# Mutating a minibinder against a DUF2849 protein

The target was a DUF2849 domain-containing protein from Gammaproteobacteria.

Target sequence: MIIANSLPNGFVVFLTAENGWAHDIDKGVIAESDAEADAMLRTAKQAEHDCAVVDPNLITVEIVDGQPCPTEYREYIRATGPSVPTPS

Starting binder sequence: SIDINAIAKKVAEVLRSLGLDPDEGVAKLRKTFARAVSKGLSLEKKKDVLIAAIGSILNRAYAYLYEKYGYSKELEASYEANRALLFALVESQN

Predicted complex (target, then binder):
Amino acid sequence: MIIANSLPNGFVVFLTAENGWAHDIDKGVIAESDAEADAMLRTAKQAEHDCAVVDPNLITVEIVDGQPCPTEYREYIRATGPSVPTPS
Amino acid sequence: SIDINAIAKKVAEVLRSLGLDPDEGVAKLRKTFARAVSKGLSLEKKKDVLIAAIGSILNRAYAYLYEKYGYSKELEASYEANRALLFALVESQN
């Protein structure tokens, strides 16, 4: 899965299967092969070059309770933000 | 115009105040800004790019700090304060 920071507010976004960007990690496309991950990263790097996003990179995820969850704690914090979510 | 040296200096000061090496974050900030300049982006779009870059830098920095020291309200307040400070500096550019 590709994570980045969006314009204009710097919020975290995820590359979708449609080569767009979404704020919801559930819409992030999960690469099932190294070739697919490589293609996704090239798409994200082009978006960075076009100044559409900032700092795109691959993260590893697993499915937890039907939701993609980053497997590395630092990636989890980046994906959810360093702030504790406000209860709804 | 945007004073990238003043912004980079303040980003470096924030990272050093957290006990972090600023070099990688400052390099990313400068590279991202240089790309925005080369694309001929407007003043407001260049600000947007810098805000996104600072957001990324702070998210990575505080992810490391949470990993190292654990979550605390004080650490979260530090994140919010530094984010507000750096975003205000970018928005003040004319």

All structures and effects on binding described here were computed, not measured.

## Around target Asp55 and the Pro8 loop

Step 1 made p.Arg60Met + p.Ala63Leu in binder helix 3. Arg60 had formed a salt bridge with target Asp55 and a hydrogen bond to Asn57, close to the like-charged Arg78; Ala63 had rested on target Arg74 and Ile77. The pair ranked far worse than the start and was dropped. No reliable bound arrangement emerged. Lost polar bonds or crowding by leucine could have been responsible.

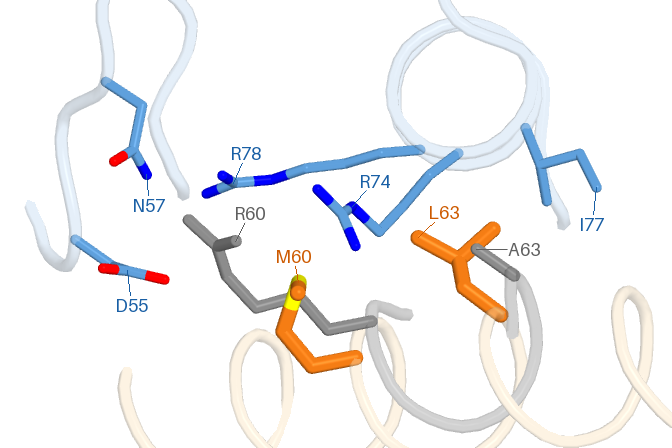
Mutations p.Arg60Met + p.Ala63Leu, with old side chains gray, new ones orange, and target Asp55, Asn57, Arg74, Ile77 and Arg78 blue. Only one of the repeated predictions is pictured each time, with dashes for its possible hydrogen bonds; the text counts only contacts that most of the models share.

Step 2, p.Lys28Arg, changed a helix 2 residue that paired with target Asp55. The modelled interaction stayed about the same, and lysine was retained. Arginine formed the same salt bridge, suggesting that either positive side chain would serve.

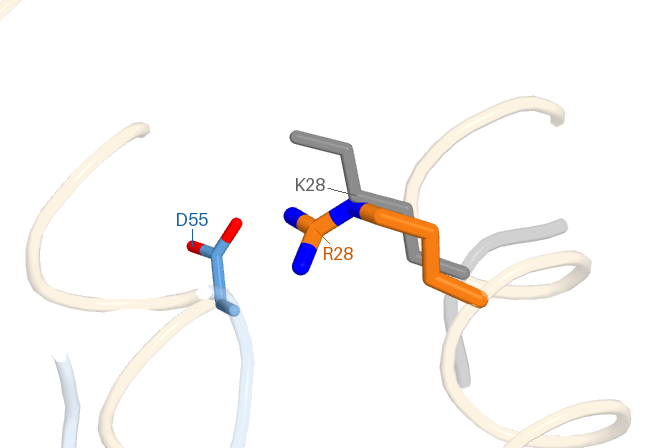
Mutation p.Lys28Arg beside target Asp55.

Step 3 introduced p.Ile51Asn in helix 3, where isoleucine had lain against target Asn9. The predicted gain was large, and this became the best design so far. Asn51 hydrogen-bonded to the backbone of target Pro8, while binder Phe87 gained contact with Asn9. A polar amide may have suited the exposed loop backbone better than a branched hydrocarbon did.

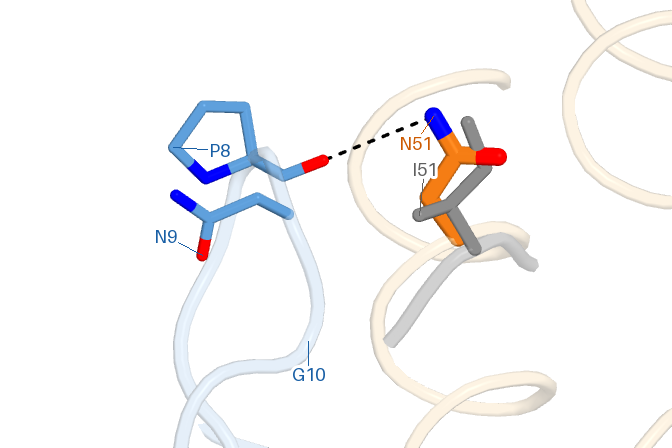
Mutation p.Ile51Asn with target Pro8, Asn9 and Gly10.

## Along the target's Pro82 loop

Step 4 tried p.Glu76Ile in helix 4, where glutamate had touched target Ser83. It was predicted to be tolerated but was not kept. Isoleucine only grazed Ser83, and hydrogen bonds from binder Asn51 and Glu80 disappeared. The Asn51 bond alone therefore seemed unlikely to explain the previous gain.

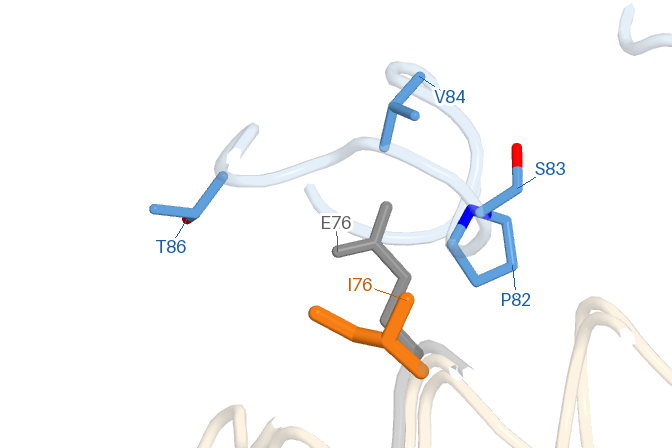
Mutation p.Glu76Ile near target Pro82, Ser83 and Val84.

Step 5, p.Tyr79Leu, replaced a helix 4 ring lying across target Pro82 and Ser83. The modelled interaction got much weaker, so tyrosine stayed. Leucine still reached Pro82, now joined by binder Arg83, but binder Tyr62 lost its contact there, and binder Tyr66 and Asn51 lost hydrogen bonds to the target backbone. The larger ring probably helped organize the tyrosines around this loop.

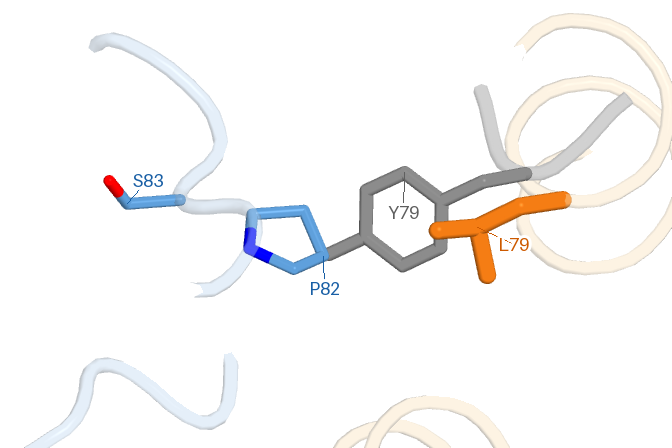
Mutation p.Tyr79Leu against target Pro82 and Ser83.

## Target Val54 and the helical patches

Step 6 combined p.Ala53Lys + p.Phe87Leu. Binder Ala53 had brushed target Val54, and Phe87 had leaned on target Asn9. The calculation strongly disfavored the pair, which was discarded. The binder could not be placed with confidence, so no contacts were available to explain the result or apportion it between the mutations.

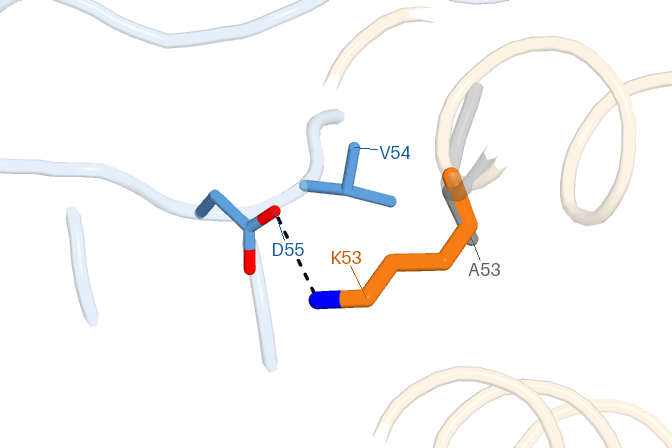
Mutation p.Ala53Lys near target Val54 and Asp55.

Step 7 made p.Glu67Leu in helix 3. Glutamate had contacted target Tyr73 and formed a salt bridge with Arg74. The variant ranked worse and was set aside. Leucine touched only Tyr73; elsewhere, binder Lys45 gained a contact while Asn51, Tyr62 and Glu80 lost interactions. Removing the charge that complemented Arg74 was the simplest explanation.

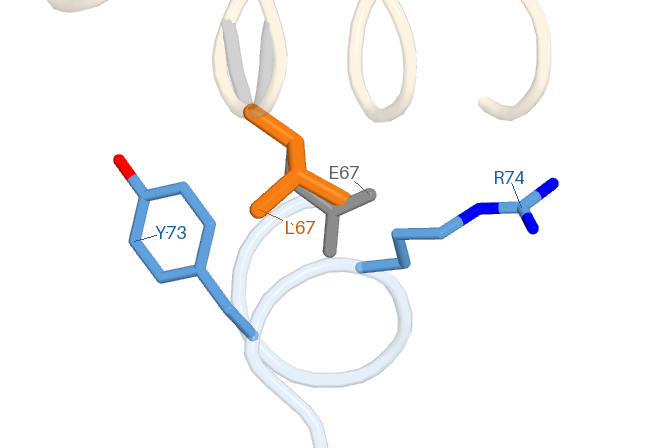
Mutation p.Glu67Leu with target Tyr73 and Arg74.

Step 8, p.Arg35Tyr, altered a helix 2 residue stretched along target Glu48, His49 and Cys51. The ranking hardly moved, and arginine remained. Tyrosine kept contact with Glu48 and hydrogen-bonded to His49, while binder Lys39 let go of His49 and binder Lys31 paired with Glu48. These and other exchanges appeared to cancel out.

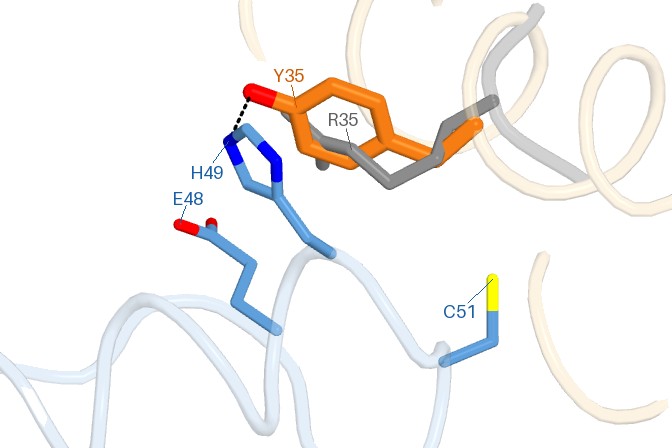
Mutation p.Arg35Tyr beside target Glu48, His49 and Cys51.

## Target Leu7, Cys51 and their neighbors

Step 9 paired p.Val49Ile + p.Arg83Leu. Binder Val49 had touched target Leu7, while Arg83 had bonded to the backbone of target Asn9 and lain against Phe11. A predicted loss followed, and neither was kept. Ile49 additionally reached target Cys51 and Val54, but Leu83 shifted to target Val84, and binder Tyr62 and Tyr66 lost packing against Pro82. Losing the arginine's contacts may have outweighed the added packing, though neither mutation was tested alone.

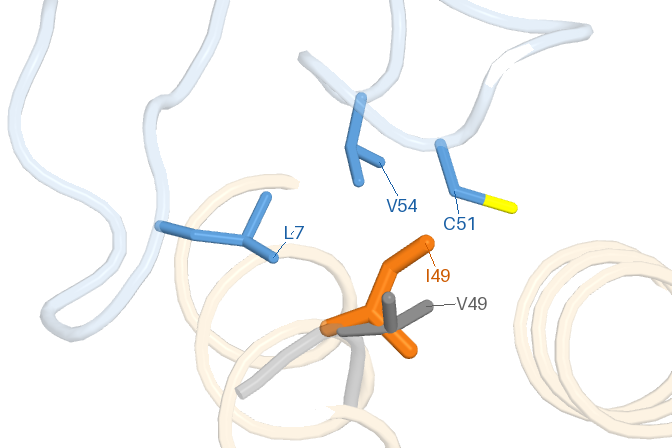
Mutation p.Val49Ile among target Leu7, Cys51 and Val54.

Step 10 tested p.Asp48Met in helix 3, where aspartate had sat against target Leu7 and Pro8. The calculation showed no clear preference, so aspartate stayed. Methionine touched the same residues, suggesting that charge mattered little here.

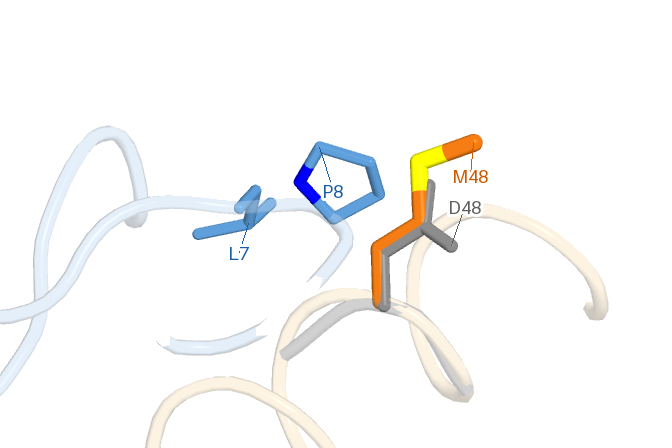
Mutation p.Asp48Met against target Leu7 and Pro8.

Step 11 made p.Arg35Trp + p.Tyr64Glu. Binder Arg35 had contacted target Glu48, His49 and Cys51, and Tyr64 had met target Arg74. The pair was predicted to be damaging and was dropped. Trp35 missed Glu48, binder Lys39 lost His49, and Glu64 touched Arg74 without forming a salt bridge. New contacts from binder Asn59 apparently did not compensate, and either mutation could have caused the loss.

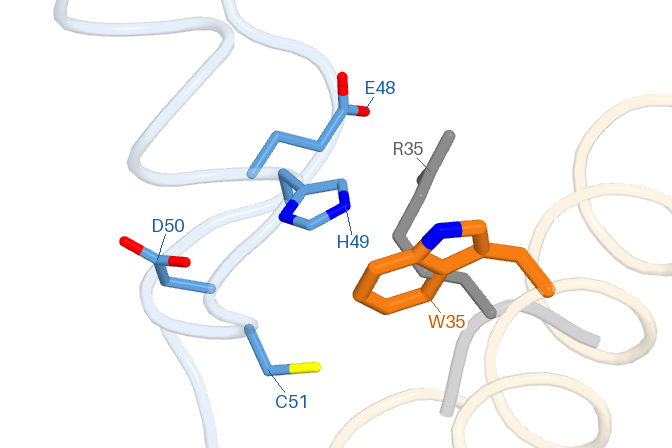
Mutation p.Arg35Trp beside target Glu48, His49, Asp50 and Cys51.

Step 12 swapped helix 3 neighbors through p.Gly55Ser + p.Ser56Gly. Gly55 had skimmed target Asn5 and Gly10; Ser56 had touched target Asn5 and hydrogen-bonded to Asp55. The modelled interaction got weaker, and the swap was discarded. Ser55 bonded to the target Asn9 backbone and met Gly10, but Gly56 lost Asp55. The hydroxyl may have been more useful in its original place.

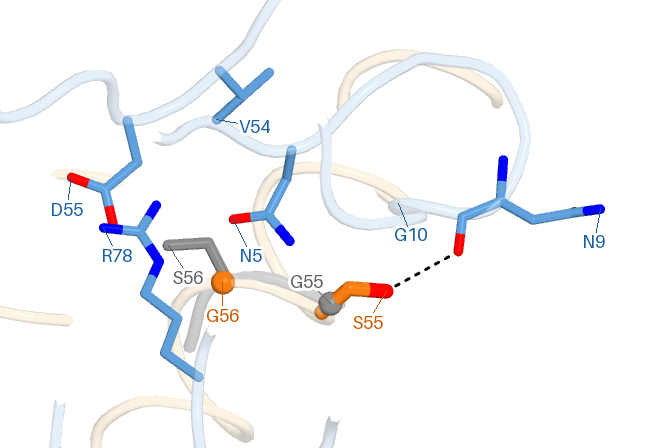
Mutations p.Gly55Ser + p.Ser56Gly with target Asn5, Asn9, Gly10 and Asp55.

## From target Glu48 to Pro82

Step 13 introduced p.Thr32Tyr in helix 2, where threonine had scarcely reached target Val54. It ranked better and became the best design so far. Tyr32 lay against target Val54 and Glu48 and hydrogen-bonded to Glu48 and the Asp55 backbone, while binder Arg35 gave up Glu48. The ring plausibly filled unused space and carried its hydroxyl to polar partners.

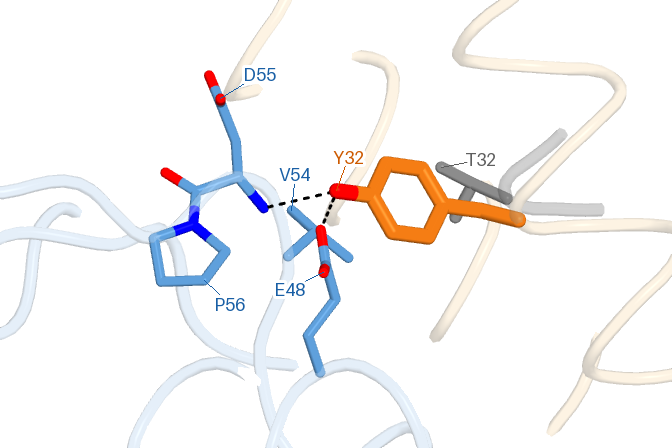
Mutation p.Thr32Tyr with target Glu48, Val54, Asp55 and Pro56.

Step 14 combined p.Tyr62Val + p.Glu76Thr. Binder Tyr62 had rested on target Pro82, and Glu76 by now only grazed target Ser83 and Val84. The pair was predicted to be tolerated but was not carried forward. Val62 made no consistent contact and Thr76 merely brushed Pro82, so both positions seemed peripheral.

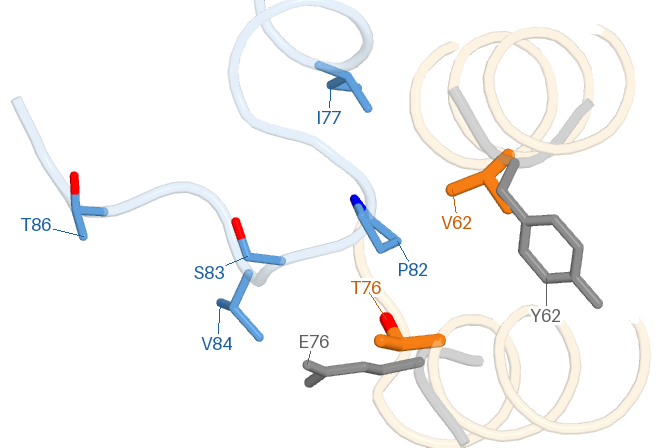
Mutations p.Tyr62Val + p.Glu76Thr near target Ile77, Pro82, Ser83 and Val84.

Step 15, p.Ala52Gly, changed a helix 3 residue seated against target Leu7 and Val54. The calculation disfavored it, and alanine stayed. Glycine made only faint contact with these residues and their neighbors. The methyl group probably filled a small hydrophobic space and may also have steadied the helix.

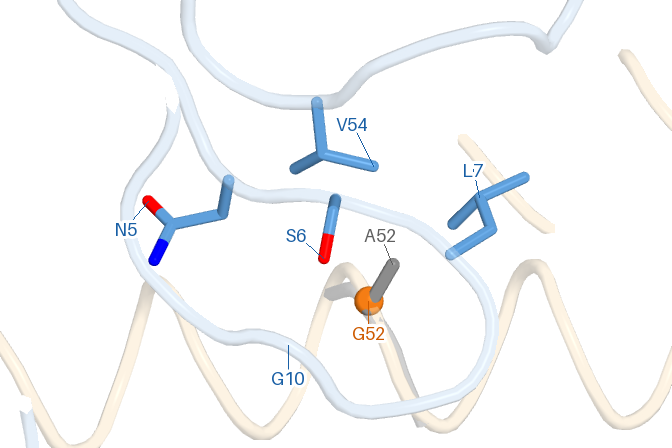
Mutation p.Ala52Gly facing target Asn5, Ser6, Leu7, Gly10 and Val54.

Step 16 made p.Arg35His + p.Arg60His. Binder Arg35 had touched target His49 and Cys51; Arg60 had bonded to target Asp55 and Asn57 beside the positive Arg78. The modelled interaction got stronger, and both histidines joined the best design so far. His35 hydrogen-bonded to the His49 backbone, while His60 bonded to Asp55 and Arg78 and lay against the latter. Relief of charge repulsion was a plausible contributor, but neither mutation could be credited alone.

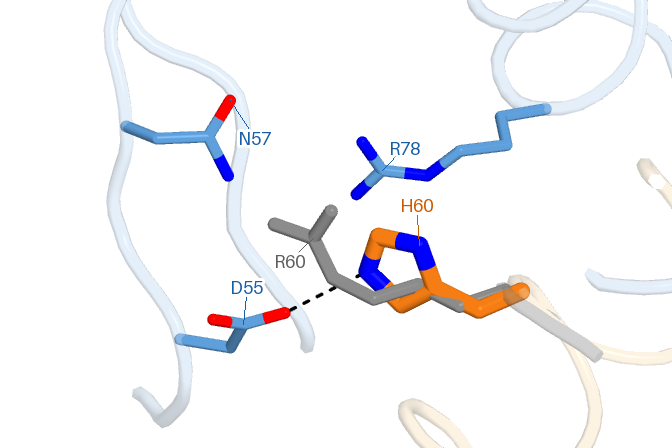
Mutation p.Arg60His with target Asp55, Asn57 and Arg78.

Step 17 tried p.His60Leu + p.Arg83Met. Binder His60 had linked target Asp55 and Arg78, and Arg83 had engaged target Asn9 and Phe11. The result was a large predicted loss, and the pair was dropped. Leu60 touched Arg78 without hydrogen bonding, Met83 had no lasting contact, and binder Asn59 lost interactions with Arg78. As in steps 1 and 9, nonpolar replacements may have left polar target groups without partners.

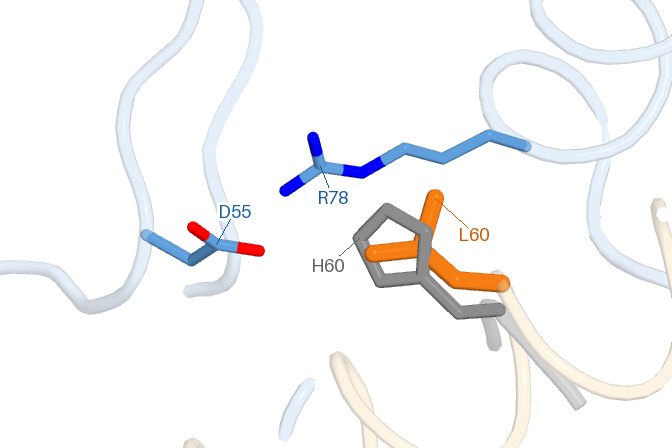
Mutation p.His60Leu beside target Asp55 and Arg78.

Step 18 paired p.Tyr32Ser + p.Ala52Gly. Binder Tyr32 had engaged target Glu48, Val54 and Asp55, and Ala52 had met target Leu7 and Val54. The variant ranked far worse and was discarded. Both new residues only skimmed the target, although binder Asn51 regained its bond to target Pro8. Since p.Ala52Gly alone had cost less, albeit in an earlier design, removing the ring probably added to the loss.

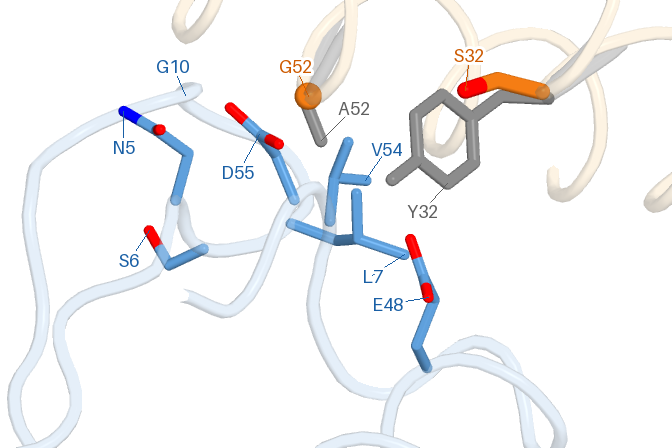
Mutations p.Tyr32Ser + p.Ala52Gly with target Leu7, Glu48, Val54 and Asp55.

## The margin of binder helix 4

Step 19, p.Ala88Ser, changed a residue with no regular target contact. The ranking was essentially unchanged, and alanine was retained. Serine found no partner either, consistent with a position outside the interface.

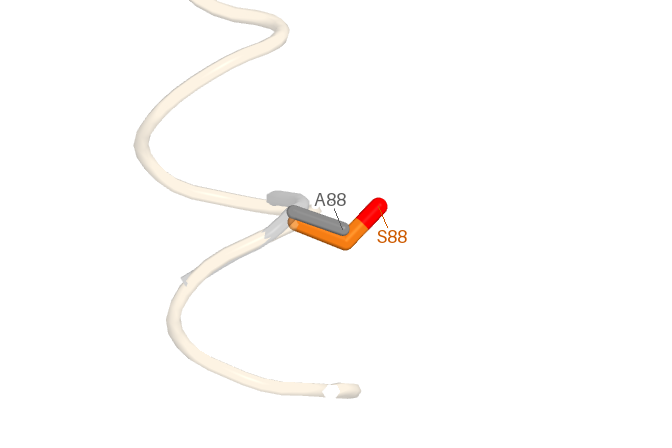
Mutation p.Ala88Ser, with no target residue near enough to draw.

## The whole interface

The best design overall came from step 16 and carried p.Thr32Tyr + p.Arg35His + p.Ile51Asn + p.Arg60His. It ranked far better than the start, and its interface was predicted with confidence.

Final binder sequence: SIDINAIAKKVAEVLRSLGLDPDEGVAKLRKYFAHAVSKGLSLEKKKDVLNAAIGSILNHAYAYLYEKYGYSKELEASYEANRALLFALVESQN

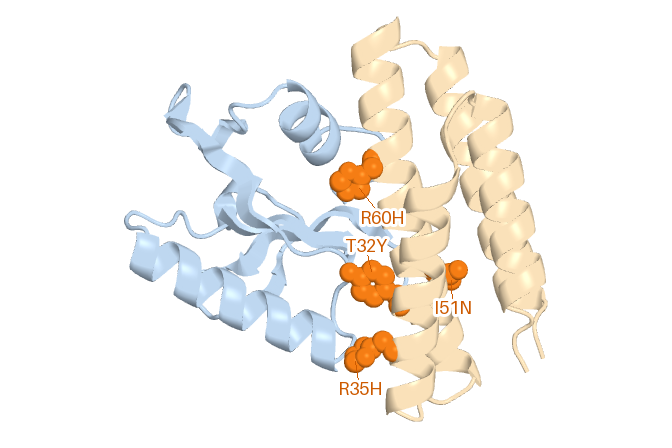
The final complex, with the target pale blue, the binder pale orange and side chains that differ from the start as orange spheres.

The predictions favored a binder that combined close packing with polar partners for the target's loops and charges. For packing, they preferred Tyr32 reaching target Glu48 and Val54, Ala52 against target Leu7 and Val54, and Tyr79 over target Pro82. Among polar residues, they preferred Glu67 opposite target Arg74, and asparagine over isoleucine at binder position 51, although its hydrogen bond was absent from the final model. Paired mutations gave less direct support to His35 at target His49, Ser56 at target Asp55, His60 between target Asp55 and Arg78, and Arg83 at target Asn9 and Phe11.

Binder position 28 accepted either lysine or arginine, and positions 48, 62, 76 and 88 tolerated the replacements tried. The calculation argued against glycine at 52 and leucine at 67 or 79, and, on the evidence of combinations, against a short side chain at 32, glycine at 56 and nonpolar side chains at 60 or 83.